A binder for this site had to cover a patch of leucine, isoleucine, valine and alanine side chains while accommodating the charged groups and loop backbone around it. The surface, mostly helical, belonged to a putative PIN family toxin of a toxin-antitoxin system from the Terrabacteria group, and the binder was a nanobody.

Target sequence: MKKSRLRSLPPARKCTMRPDSPGKLVVIDTNILVSALWSPNGIPAKILGYLGEIGRLIPCYDRRIMAEYVSVLNRPKFHFDLDEVTVILEEIRKKGWLIIEPGNIDRIPGFKRTQFPDPDDIKFVEVAYATGAPLVTGNLKHFPGVSFAKTAKDFLSGIEA

Starting nanobody: EVQLVESGGGLVQPGGSLRLSCAASRFTLLFYWMYWVRQAPGKGLEWVSEISAFSGTTKYPDSVKGRFTISRDNAKNTLYLQMNSLRPEDTAVYYCAAAHSSSPGSETLDFDYRGQGTLVTVSS

Co-folded model of the target and the binder:
Amino acid sequence: MKKSRLRSLPPARKCTMRPDSPGKLVVIDTNILVSALWSPNGIPAKILGYLGEIGRLIPCYDRRIMAEYVSVLNRPKFHFDLDEVTVILEEIRKKGWLIIEPGNIDRIPGFKRTQFPDPDDIKFVEVAYATGAPLVTGNLKHFPGVSFAKTAKDFLSGIEA
Amino acid sequence: EVQLVESGGGLVQPGGSLRLSCAASRFTLLFYWMYWVRQAPGKGLEWVSEISAFSGTTKYPDSVKGRFTISRDNAKNTLYLQMNSLRPEDTAVYYCAAAHSSSPGSETLDFDYRGQGTLVTVSS
């Protein structure tokens, strides 16, 4: 029996809707958000400036990635302004493409789970592969063999060309 | 398209106060270096306040330091300029402006977006 759980949107419909501007997709490694908050005049912060514009960037994420964003950005050791963290996370949620089931890296040709120094980084690769988005990171060494992973500098150059 | 709309300008006596507002649409102020700049009749643009992206660090030129205060309200996506102890030389059209990064150390006023302005007249 269906039910009156309509207050939660059907995830599959929201997750399967491809944005009209596919060249603007991006998966954002958490360290990019941290760096932007730490260094407002740096390249990561400039990338988030483009996220702040309607239709310019579409962050791709899943529930695991959002949970990591929330956990890391709210760590007391960073002393980030919680209102600013909230704005960033809401921008990602409202402008982003939420992927419900991005797939398993073990089923992606050419990738092995053991190639990743930090298994927690695998989810970013899974979402980037599922969406066709580049993955922007402050630490390429954590993504060996991932051809669609980019430094913040290389990613910014591409969106400004 | 990105829009910045200033309001709150008007006629005020010397020593008075005004609060300018800048409502932003289609972009999020927090992610930008935001500015108030002004242009007196026949003059070039002069910056009068800066608030950094994110952390909200502010800067002012000596001509307005202590009298002007820039701030933003992230929930309303609105930038403010509180102007106190106004002087006749503060008479100008005031613009809010946005940039992706801080201006260089020189007087480069190269903004990505600028509003249409609001007139402030300070006279007896």
């Amino acid at each position: 029996m269906k039910k009156s759980r309509l207050r939660s949107l059907p995830p599959a419909r929201k997750c399967t809707m491809r944005p009209d501007s596919p060249g603007k997709l991006v998966v954002i490694d958490t360290n990019i958000l941290v760096s932007a908050l730490w260094s407002p005049n740096g390249i990561p912060a400039k990338i988030l400036g483009y996220l702040g514009e309607i239709g310019r960037l579409i962050p791709c994420y899943d529930r695991r990635i959002m949970a990591e964003y929330v956990s890391v950005l709210n760590r007391p050791k960073f002393h980030f302004d919680l209102d600013e963290v909230t704005v960033i996370l809401e921008e990602i949620r409202k402008k982003g493409w939420l992927i419900i089931e991005p797939g398993n890296i073990d089923r992606i040709p050419g990738f092995k789970r053991t190639q990743f120094p930090d298994p927690d980084d695998i989810k970013f690769v899974e979402v980037a592969y599922a969406t066709g988005a580049p993955l922007v990171t402050g630490n390429l060494k954590h993504f060996p063999g991932v051809s669609f992973a980019k430094t913040a500098k290389d990613f910014l150059s591409g969106i400004e060309a | 398209e990105v829009q910045l709309v200033e309001s709150g300008g008007g006629l005020v006596q010397p020593g008075g106060s005004l609060r300018l507002s800048c409502a932003a649409s289609r972009f999020t102020l927090l992610f930008y270096w935001m500015y108030w700049v002004r242009q007196a009749p026949g003059k070039g643009l002069e910056w009068v306040s800066e608030i950094s992206a994110f952390s909200g660090t502010t800067k002012y030129p000596d001509s307005v330091k202590g009298r002007f205060t820039i701030s933003r309200d992230n929930a309303k996506n609105t930038l403010y300029l509180q102007m106190n102890s106004l002087r006749p030389e503060d008479t100008a059209v005031y613009y809010c402006a946005a940039a992706h990064s801080s201006s260089p150390g020189s007087e480069t006023l190269d903004f990505d977006y600028r509003g249409q302005g609001t007139l402030v007249t300070v006279s007896s």

All structures, and every verdict on whether a swap helped or hurt binding, came from computation rather than measurement. Numbering ran sequentially along each chain, not by an antibody scheme. Each step modified the incumbent, the best design so far, and was compared with it.

## Step 1: Y32L+W33H

In the binder's CDR1, Tyr32 hydrogen-bonded to target Glu53 and the Gly49 backbone. Trp33 lay against target Pro40 and Asn41, bonding to the Pro40 backbone. Predicted affinity was higher with the two swaps, and this design became the incumbent.

The pose shifted: Leu32 rested on Gly49, and His33 kept both interactions with Pro40. Binder Ser101 gained a hydrogen bond to target Lys46, while binder Ser102 lost its backbone bond to Asn41. Smaller side chains may have let the loops settle better, though neither swap was tested alone.

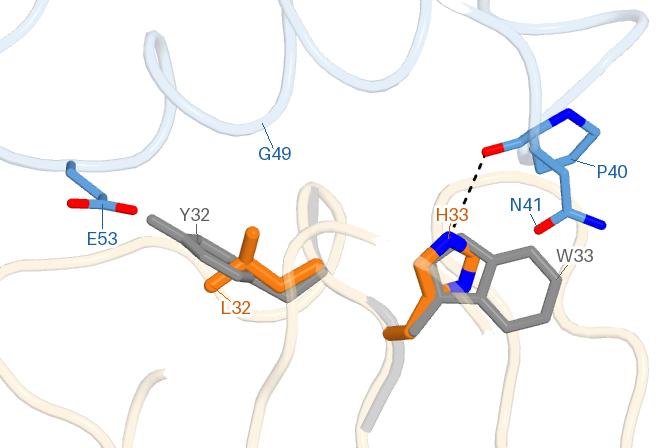
Y32L+W33H near target Pro40, Asn41, Gly49 and Glu53, with the old binder laid onto the new pose, old side chains gray, new ones orange and target residues blue. Only one of the repeated predictions is pictured each time, with dashes for its possible hydrogen bonds; the discussion ignores those that don't recur across predictions.

## Step 2: F31S

Binder Phe31, in CDR1, sat among target Leu48, Leu51, Gly52, Ile88 and Glu91. Serine there was predicted to be strongly deleterious. No reliable pose emerged, probably because a small polar group could not replace a ring covering so much nonpolar surface.

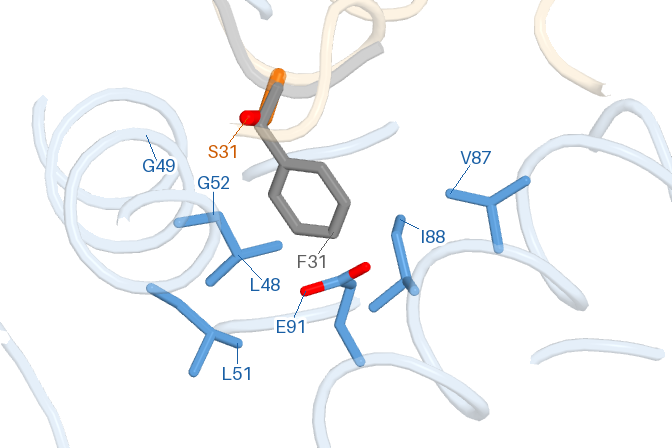
F31S beside target Leu48, Leu51, Gly52, Ile88 and Glu91.

## Step 3: L32Y+H33Y+D110N

Binder Leu32 touched target Gly49, His33 bonded to the target's Pro40 backbone, and Asp110 in CDR3 had no steady partner. The variant was expected to be a much weaker binder. It could not be placed with confidence. Two tyrosines may have crowded CDR1, but their effects could not be separated from the loss of the aspartate's charge.

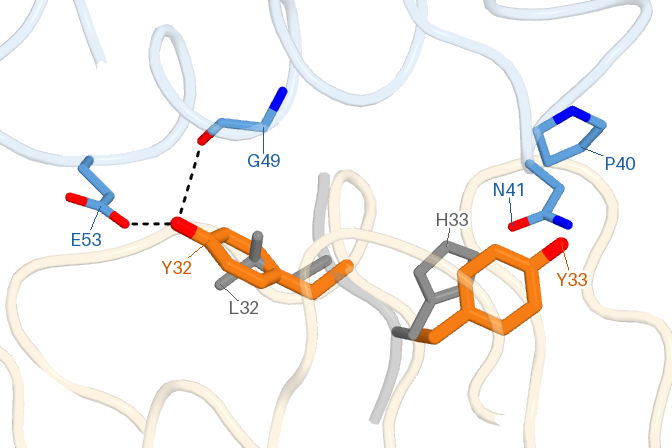
L32Y+H33Y with target Pro40, Asn41, Gly49 and Glu53.

## Step 4: S55L

Ser55, in the binder's CDR2, only grazed target Pro40 and Glu84. With leucine, the nanobody was predicted to bind more weakly. Leu55 packed against Pro40 and the pose moved, suggesting that accommodating the branched side chain cost more than its contact returned.

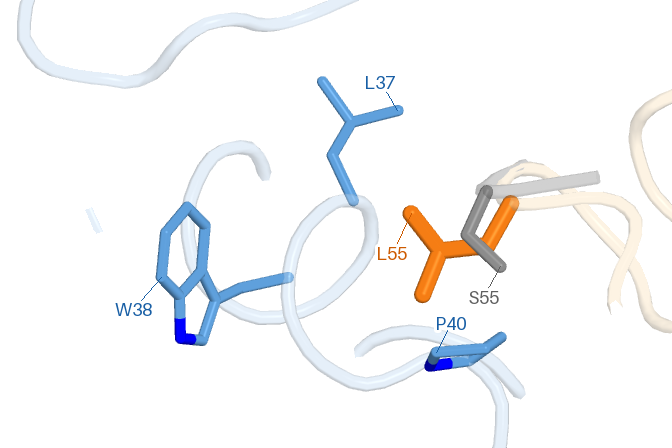
S55L near target Leu37, Trp38 and Pro40.

## Step 5: H33N+S101Y

Both binder residues made hydrogen bonds, His33 to the target's Pro40 backbone and Ser101, in CDR3, to target Lys46. The calculation disfavored the pair of swaps.

Asn33 merely brushed target Asn41. Tyr101 leaned on Lys46, which binder His100 no longer touched. Losing two hydrogen bonds plausibly outweighed the new packing.

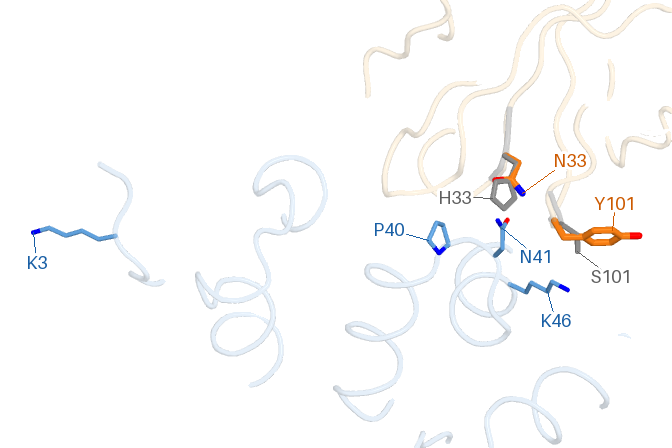
H33N+S101Y with target Pro40, Asn41 and Lys46.

## Step 6: H100Y

Binder His100, in CDR3, lay against target Lys46, Gly49 and Tyr50 and hydrogen-bonded to Glu53. Tyrosine was predicted to be beneficial and was carried forward.

Tyr100 kept the same partners, while binder Tyr113 stopped packing against Glu53. The larger ring may have covered the helix better, but the contacts alone did not explain the gain.

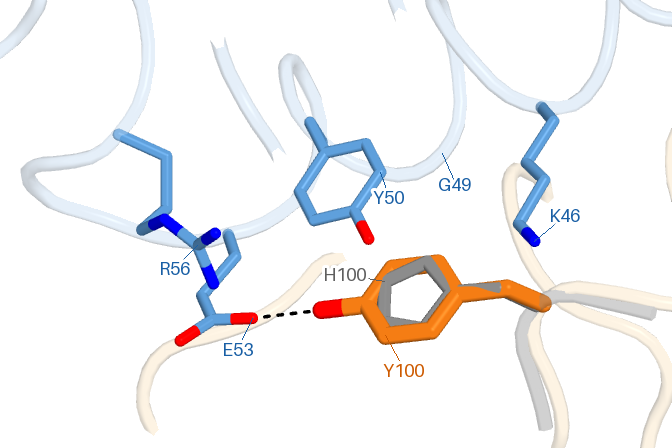
H100Y against target Lys46, Gly49, Tyr50 and Glu53.

## Step 7: L32V+S55R+Y100F

Binder Leu32 touched target Gly49, and Ser55 skimmed target Pro40 and Glu84. Tyr100 covered target Lys46, Gly49 and Tyr50 and bonded to Glu53. Predicted affinity was far lower after the three swaps.

No dependable pose was found. Phenylalanine lacked the hydroxyl for a bond to Glu53, and valine had less reach than leucine, but no single swap could be blamed.

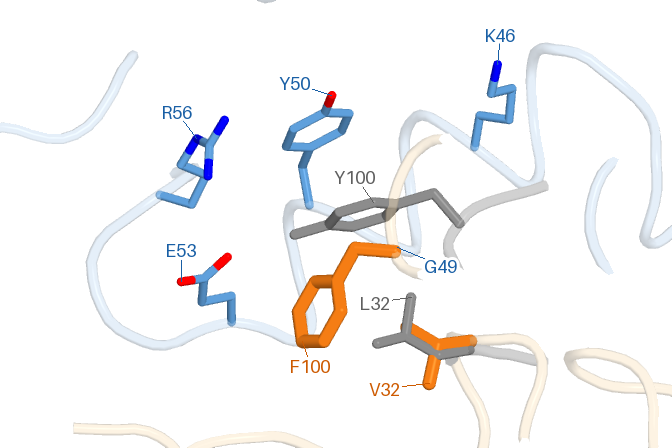
L32V+Y100F near target Lys46, Gly49, Tyr50 and Glu53.

## Step 8: L32N+F54L

Binder Leu32 rested on target Gly49, while Phe54 in CDR2 nestled among target Leu37, Ala45, Leu48 and Ile88. This combination was heavily disfavored by the calculation. Its placement was uncertain; a polar amide and a smaller hydrophobe may have weakened the packing of two loops at once.

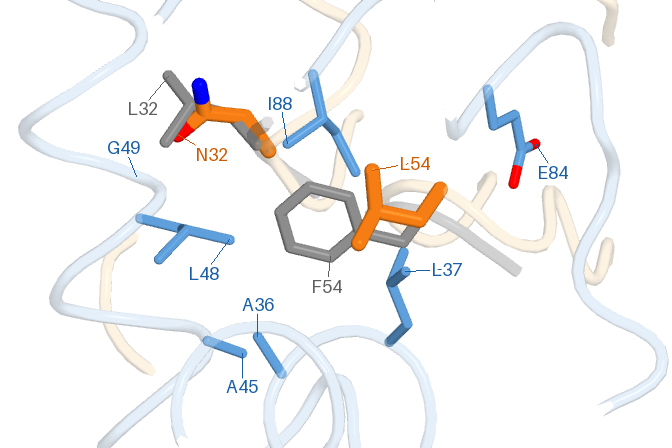
L32N+F54L laid onto the earlier design's pose, with target Leu37, Ala45, Leu48, Gly49 and Ile88.

## Step 9: L29I+S55R+Y100H

Binder Leu29, in CDR1, had no steady contact, and Ser55 scarcely reached target Pro40 and Glu84. Tyr100 engaged target Lys46, Gly49, Tyr50 and Glu53. The variant was predicted to bind more tightly and became the incumbent, returning position 100 to histidine.

Arg55 lay along target Leu37 and Pro40, hydrogen-bonded to the target's Trp38 backbone, and bonded through its own backbone to Glu84. Ile29 found no steady partner, and His100 kept all of tyrosine's except Gly49. Binder Tyr113 regained packing against Glu53 as binder Val2 lost it.

Arginine, with its long nonpolar stem and hydrogen-bonding tip, was a plausible contributor, although it was never isolated. Its presence here suggested that it had not by itself caused the loss in step 7.

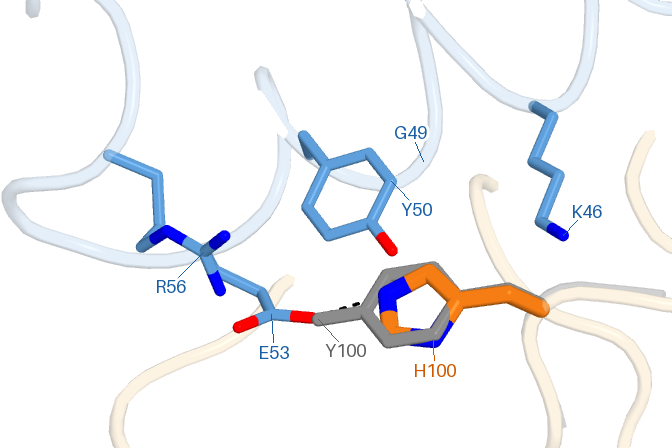
Y100H beside target Lys46, Gly49, Tyr50 and Glu53.

## Step 10: L30F+H33N+R55G

Binder Leu30, in CDR1, touched target Glu84 and Val87. His33 held target Pro40, and Arg55 spanned target Leu37, Trp38, Pro40 and Glu84. A much weaker binder was expected from these swaps.

Phe30 added target Ile88, and binder Phe31 reached Val87. However, Asn33 had no steady contact and Gly55 hardly any. The salt bridge from binder framework Arg72 to Glu84 vanished, as did binder Ser101's bond to target Lys46. Extra hydrophobic contact apparently could not repay these losses.

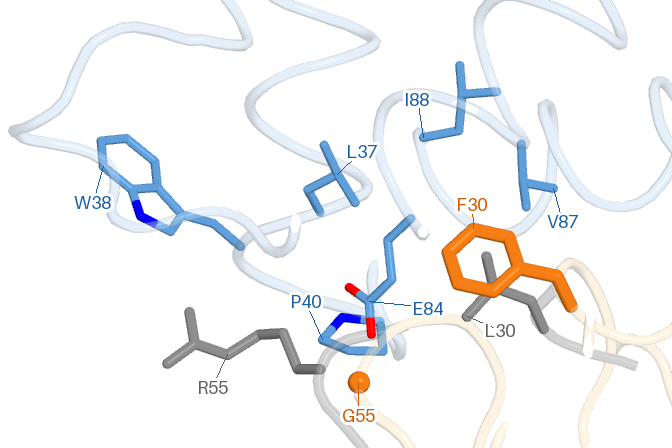
L30F+R55G with target Leu37, Trp38, Pro40, Glu84, Val87 and Ile88.

## Step 11: R26W+F31G

Binder Arg26, in CDR1, lay against target Ile54, with a hydrogen bond between their backbones. Phe31 covered the patch around target Leu48, Leu51 and Ile88. Together the swaps were predicted to be severely deleterious.

No trustworthy pose resulted. Removing the Phe31 ring could have sufficed, given step 2, so the effect of Trp26 remained unknown.

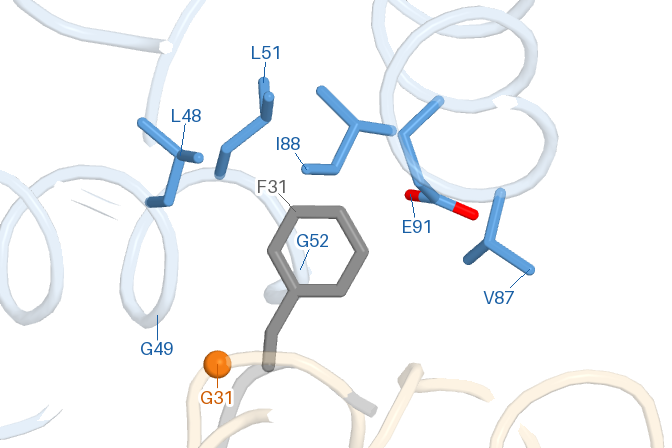
F31G near target Leu48, Leu51, Gly52 and Ile88.

## Step 12: T28L+H100N+S102I

Binder Thr28, in CDR1, hydrogen-bonded to target Glu91 and, backbone to backbone, to Gly52. In CDR3, His100 engaged target Lys46, Tyr50 and Glu53, while Ser102 grazed target Asn41. Predicted affinity was much lower.

Leu28 kept the backbone bond but only packed against Glu91. Asn100 touched target Gly49 and Lys46, bonding to the latter's backbone, but lost Tyr50 and Glu53. Ile102 rested on Asn41. Giving up hydrogen bonds to two glutamates was a likely cost.

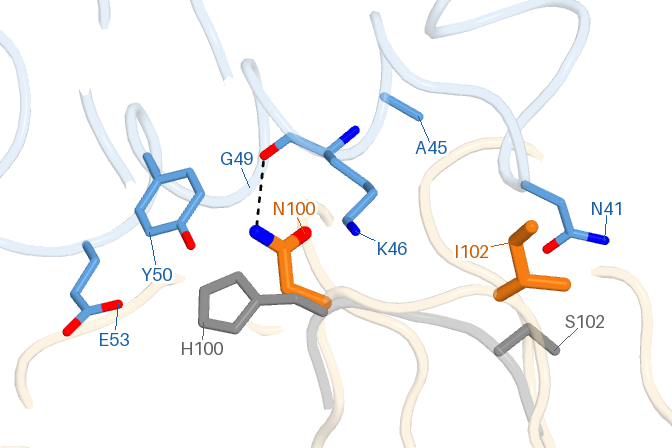
H100N+S102I with target Asn41, Lys46, Gly49, Tyr50 and Glu53.

## Step 13: F54Y+R55G+H100N

Binder Phe54 sat among target Ala36, Leu37, Ala45, Leu48 and Ile88. Arg55 bonded to target Trp38 and Glu84, and His100 to target Glu53. The calculation strongly disfavored this variant.

Its binding geometry was unresolved. A hydroxyl in nonpolar surroundings may have been costly, but both other swaps had already appeared in disfavored designs.

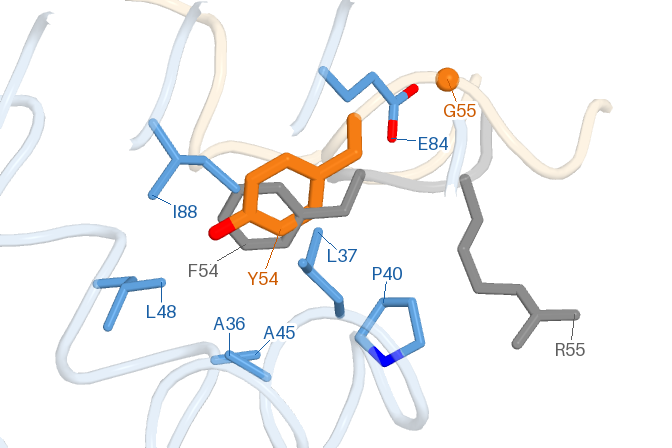
F54Y+R55G laid onto the earlier design's pose, near target Leu37, Pro40, Ala45, Leu48 and Glu84.

## Step 14: F31E+R55Y

Binder Phe31 contacted target Leu48, Leu51, Gly52, Ile88 and Glu91, while Arg55 ran along target Leu37 and Pro40. The resulting nanobody was predicted to bind far more weakly.

No convincing pose was obtained. Glutamate would have put a negative charge on a hydrophobic patch beside Glu91, and tyrosine may not have reproduced arginine's bond to target Trp38.

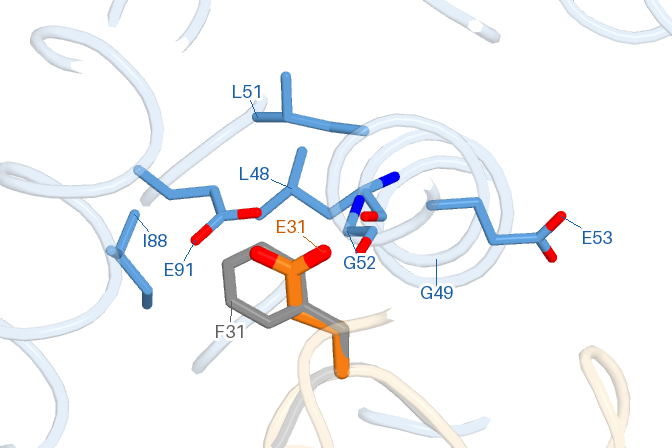
F31E laid onto the earlier design's pose, with target Leu48, Leu51, Ile88 and Glu91.

## Step 15: F54I

The ring of binder Phe54 reached target Ala36, Leu37, Ala45, Leu48 and Ile88. This single swap was predicted to be highly deleterious.

Ile54 retained only Leu37. Binder Phe31 also lost target Leu51, and binder His33 lost its hold on target Pro40. Hydrophobicity alone seemed insufficient, since the shorter, branched side chain lacked the ring's reach and flat shape.

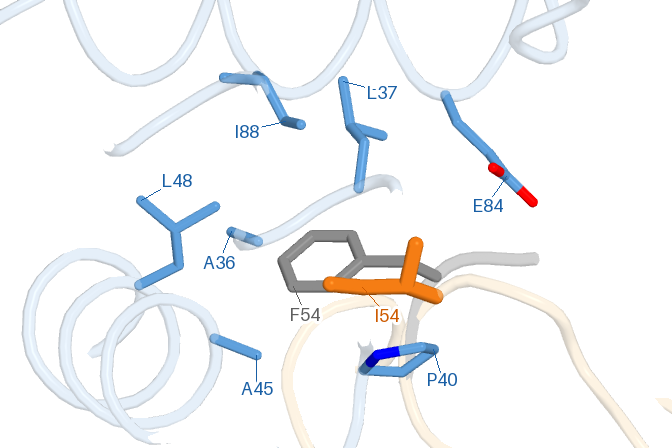
F54I among target Ala36, Leu37, Ala45, Leu48 and Ile88.

## Step 16: R26M+L30I+H100I

Binder Arg26 held target Ile54, Leu30 touched target Glu84 and Val87, and His100 engaged target Lys46, Tyr50 and Glu53. The design was expected to be a far weaker binder.

In a shifted pose, Met26 lacked the backbone bond to Ile54, and Ile30 traded Val87 for target Ile88. Ile100 touched target Gly49 and Tyr50 without bonding to Glu53. Binder Leu32, Arg55 and Tyr113 lost packing, although Thr28 gained some. The missing hydrogen bonds may have helped to align the loops.

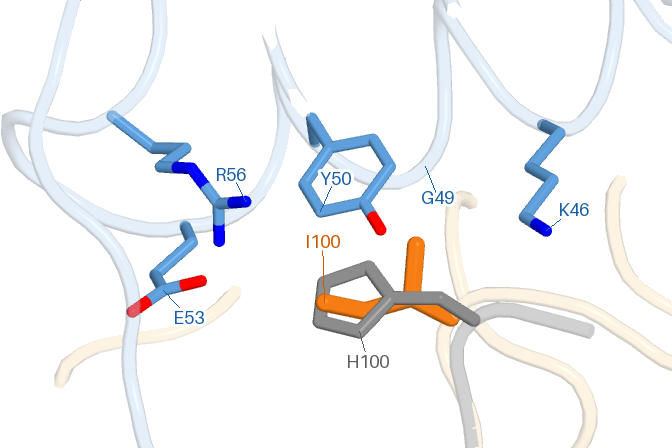
H100I near target Lys46, Gly49, Tyr50 and Glu53, with the old binder laid onto the new pose.

## The resulting design

The best design came from step 9 and carried L29I+Y32L+W33H+S55R. Its predicted affinity was far higher than that of the starting nanobody, and its interface was modelled with moderate confidence.

Final nanobody: EVQLVESGGGLVQPGGSLRLSCAASRFTILFLHMYWVRQAPGKGLEWVSEISAFRGTTKYPDSVKGRFTISRDNAKNTLYLQMNSLRPEDTAVYYCAAAHSSSPGSETLDFDYRGQGTLVTVSS

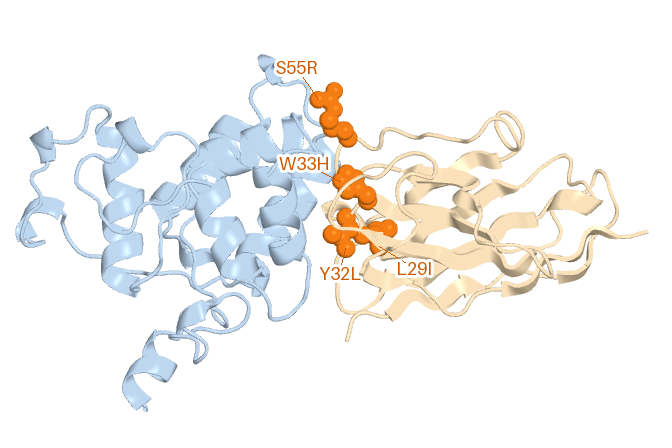
The whole final complex, with the target pale blue, the binder pale orange and side chains differing from the start as orange spheres.

The predictions favored two phenylalanine anchors on the binder: Phe31 against target Leu48, Leu51 and Ile88, and Phe54 among target Ala36, Leu37, Ala45, Leu48 and Ile88. Around them, they favored binder Leu32 and His33 as a pair facing target Gly49 and Pro40, and a combination containing binder Arg55, which reached the target's Trp38 backbone. At binder position 100 they preferred a ring able to hydrogen-bond to target Glu53, with tyrosine ahead of histidine in the only direct comparison. Binder Thr28, Arg72 and Ser101 supplied polar partners for target Glu91, Glu84 and Lys46, respectively.

The calculations argued against replacing either phenylalanine, even with an aliphatic hydrophobe at position 54. Mostly through combined swaps, they also argued against trading the surrounding hydrogen bonds for nonpolar bulk.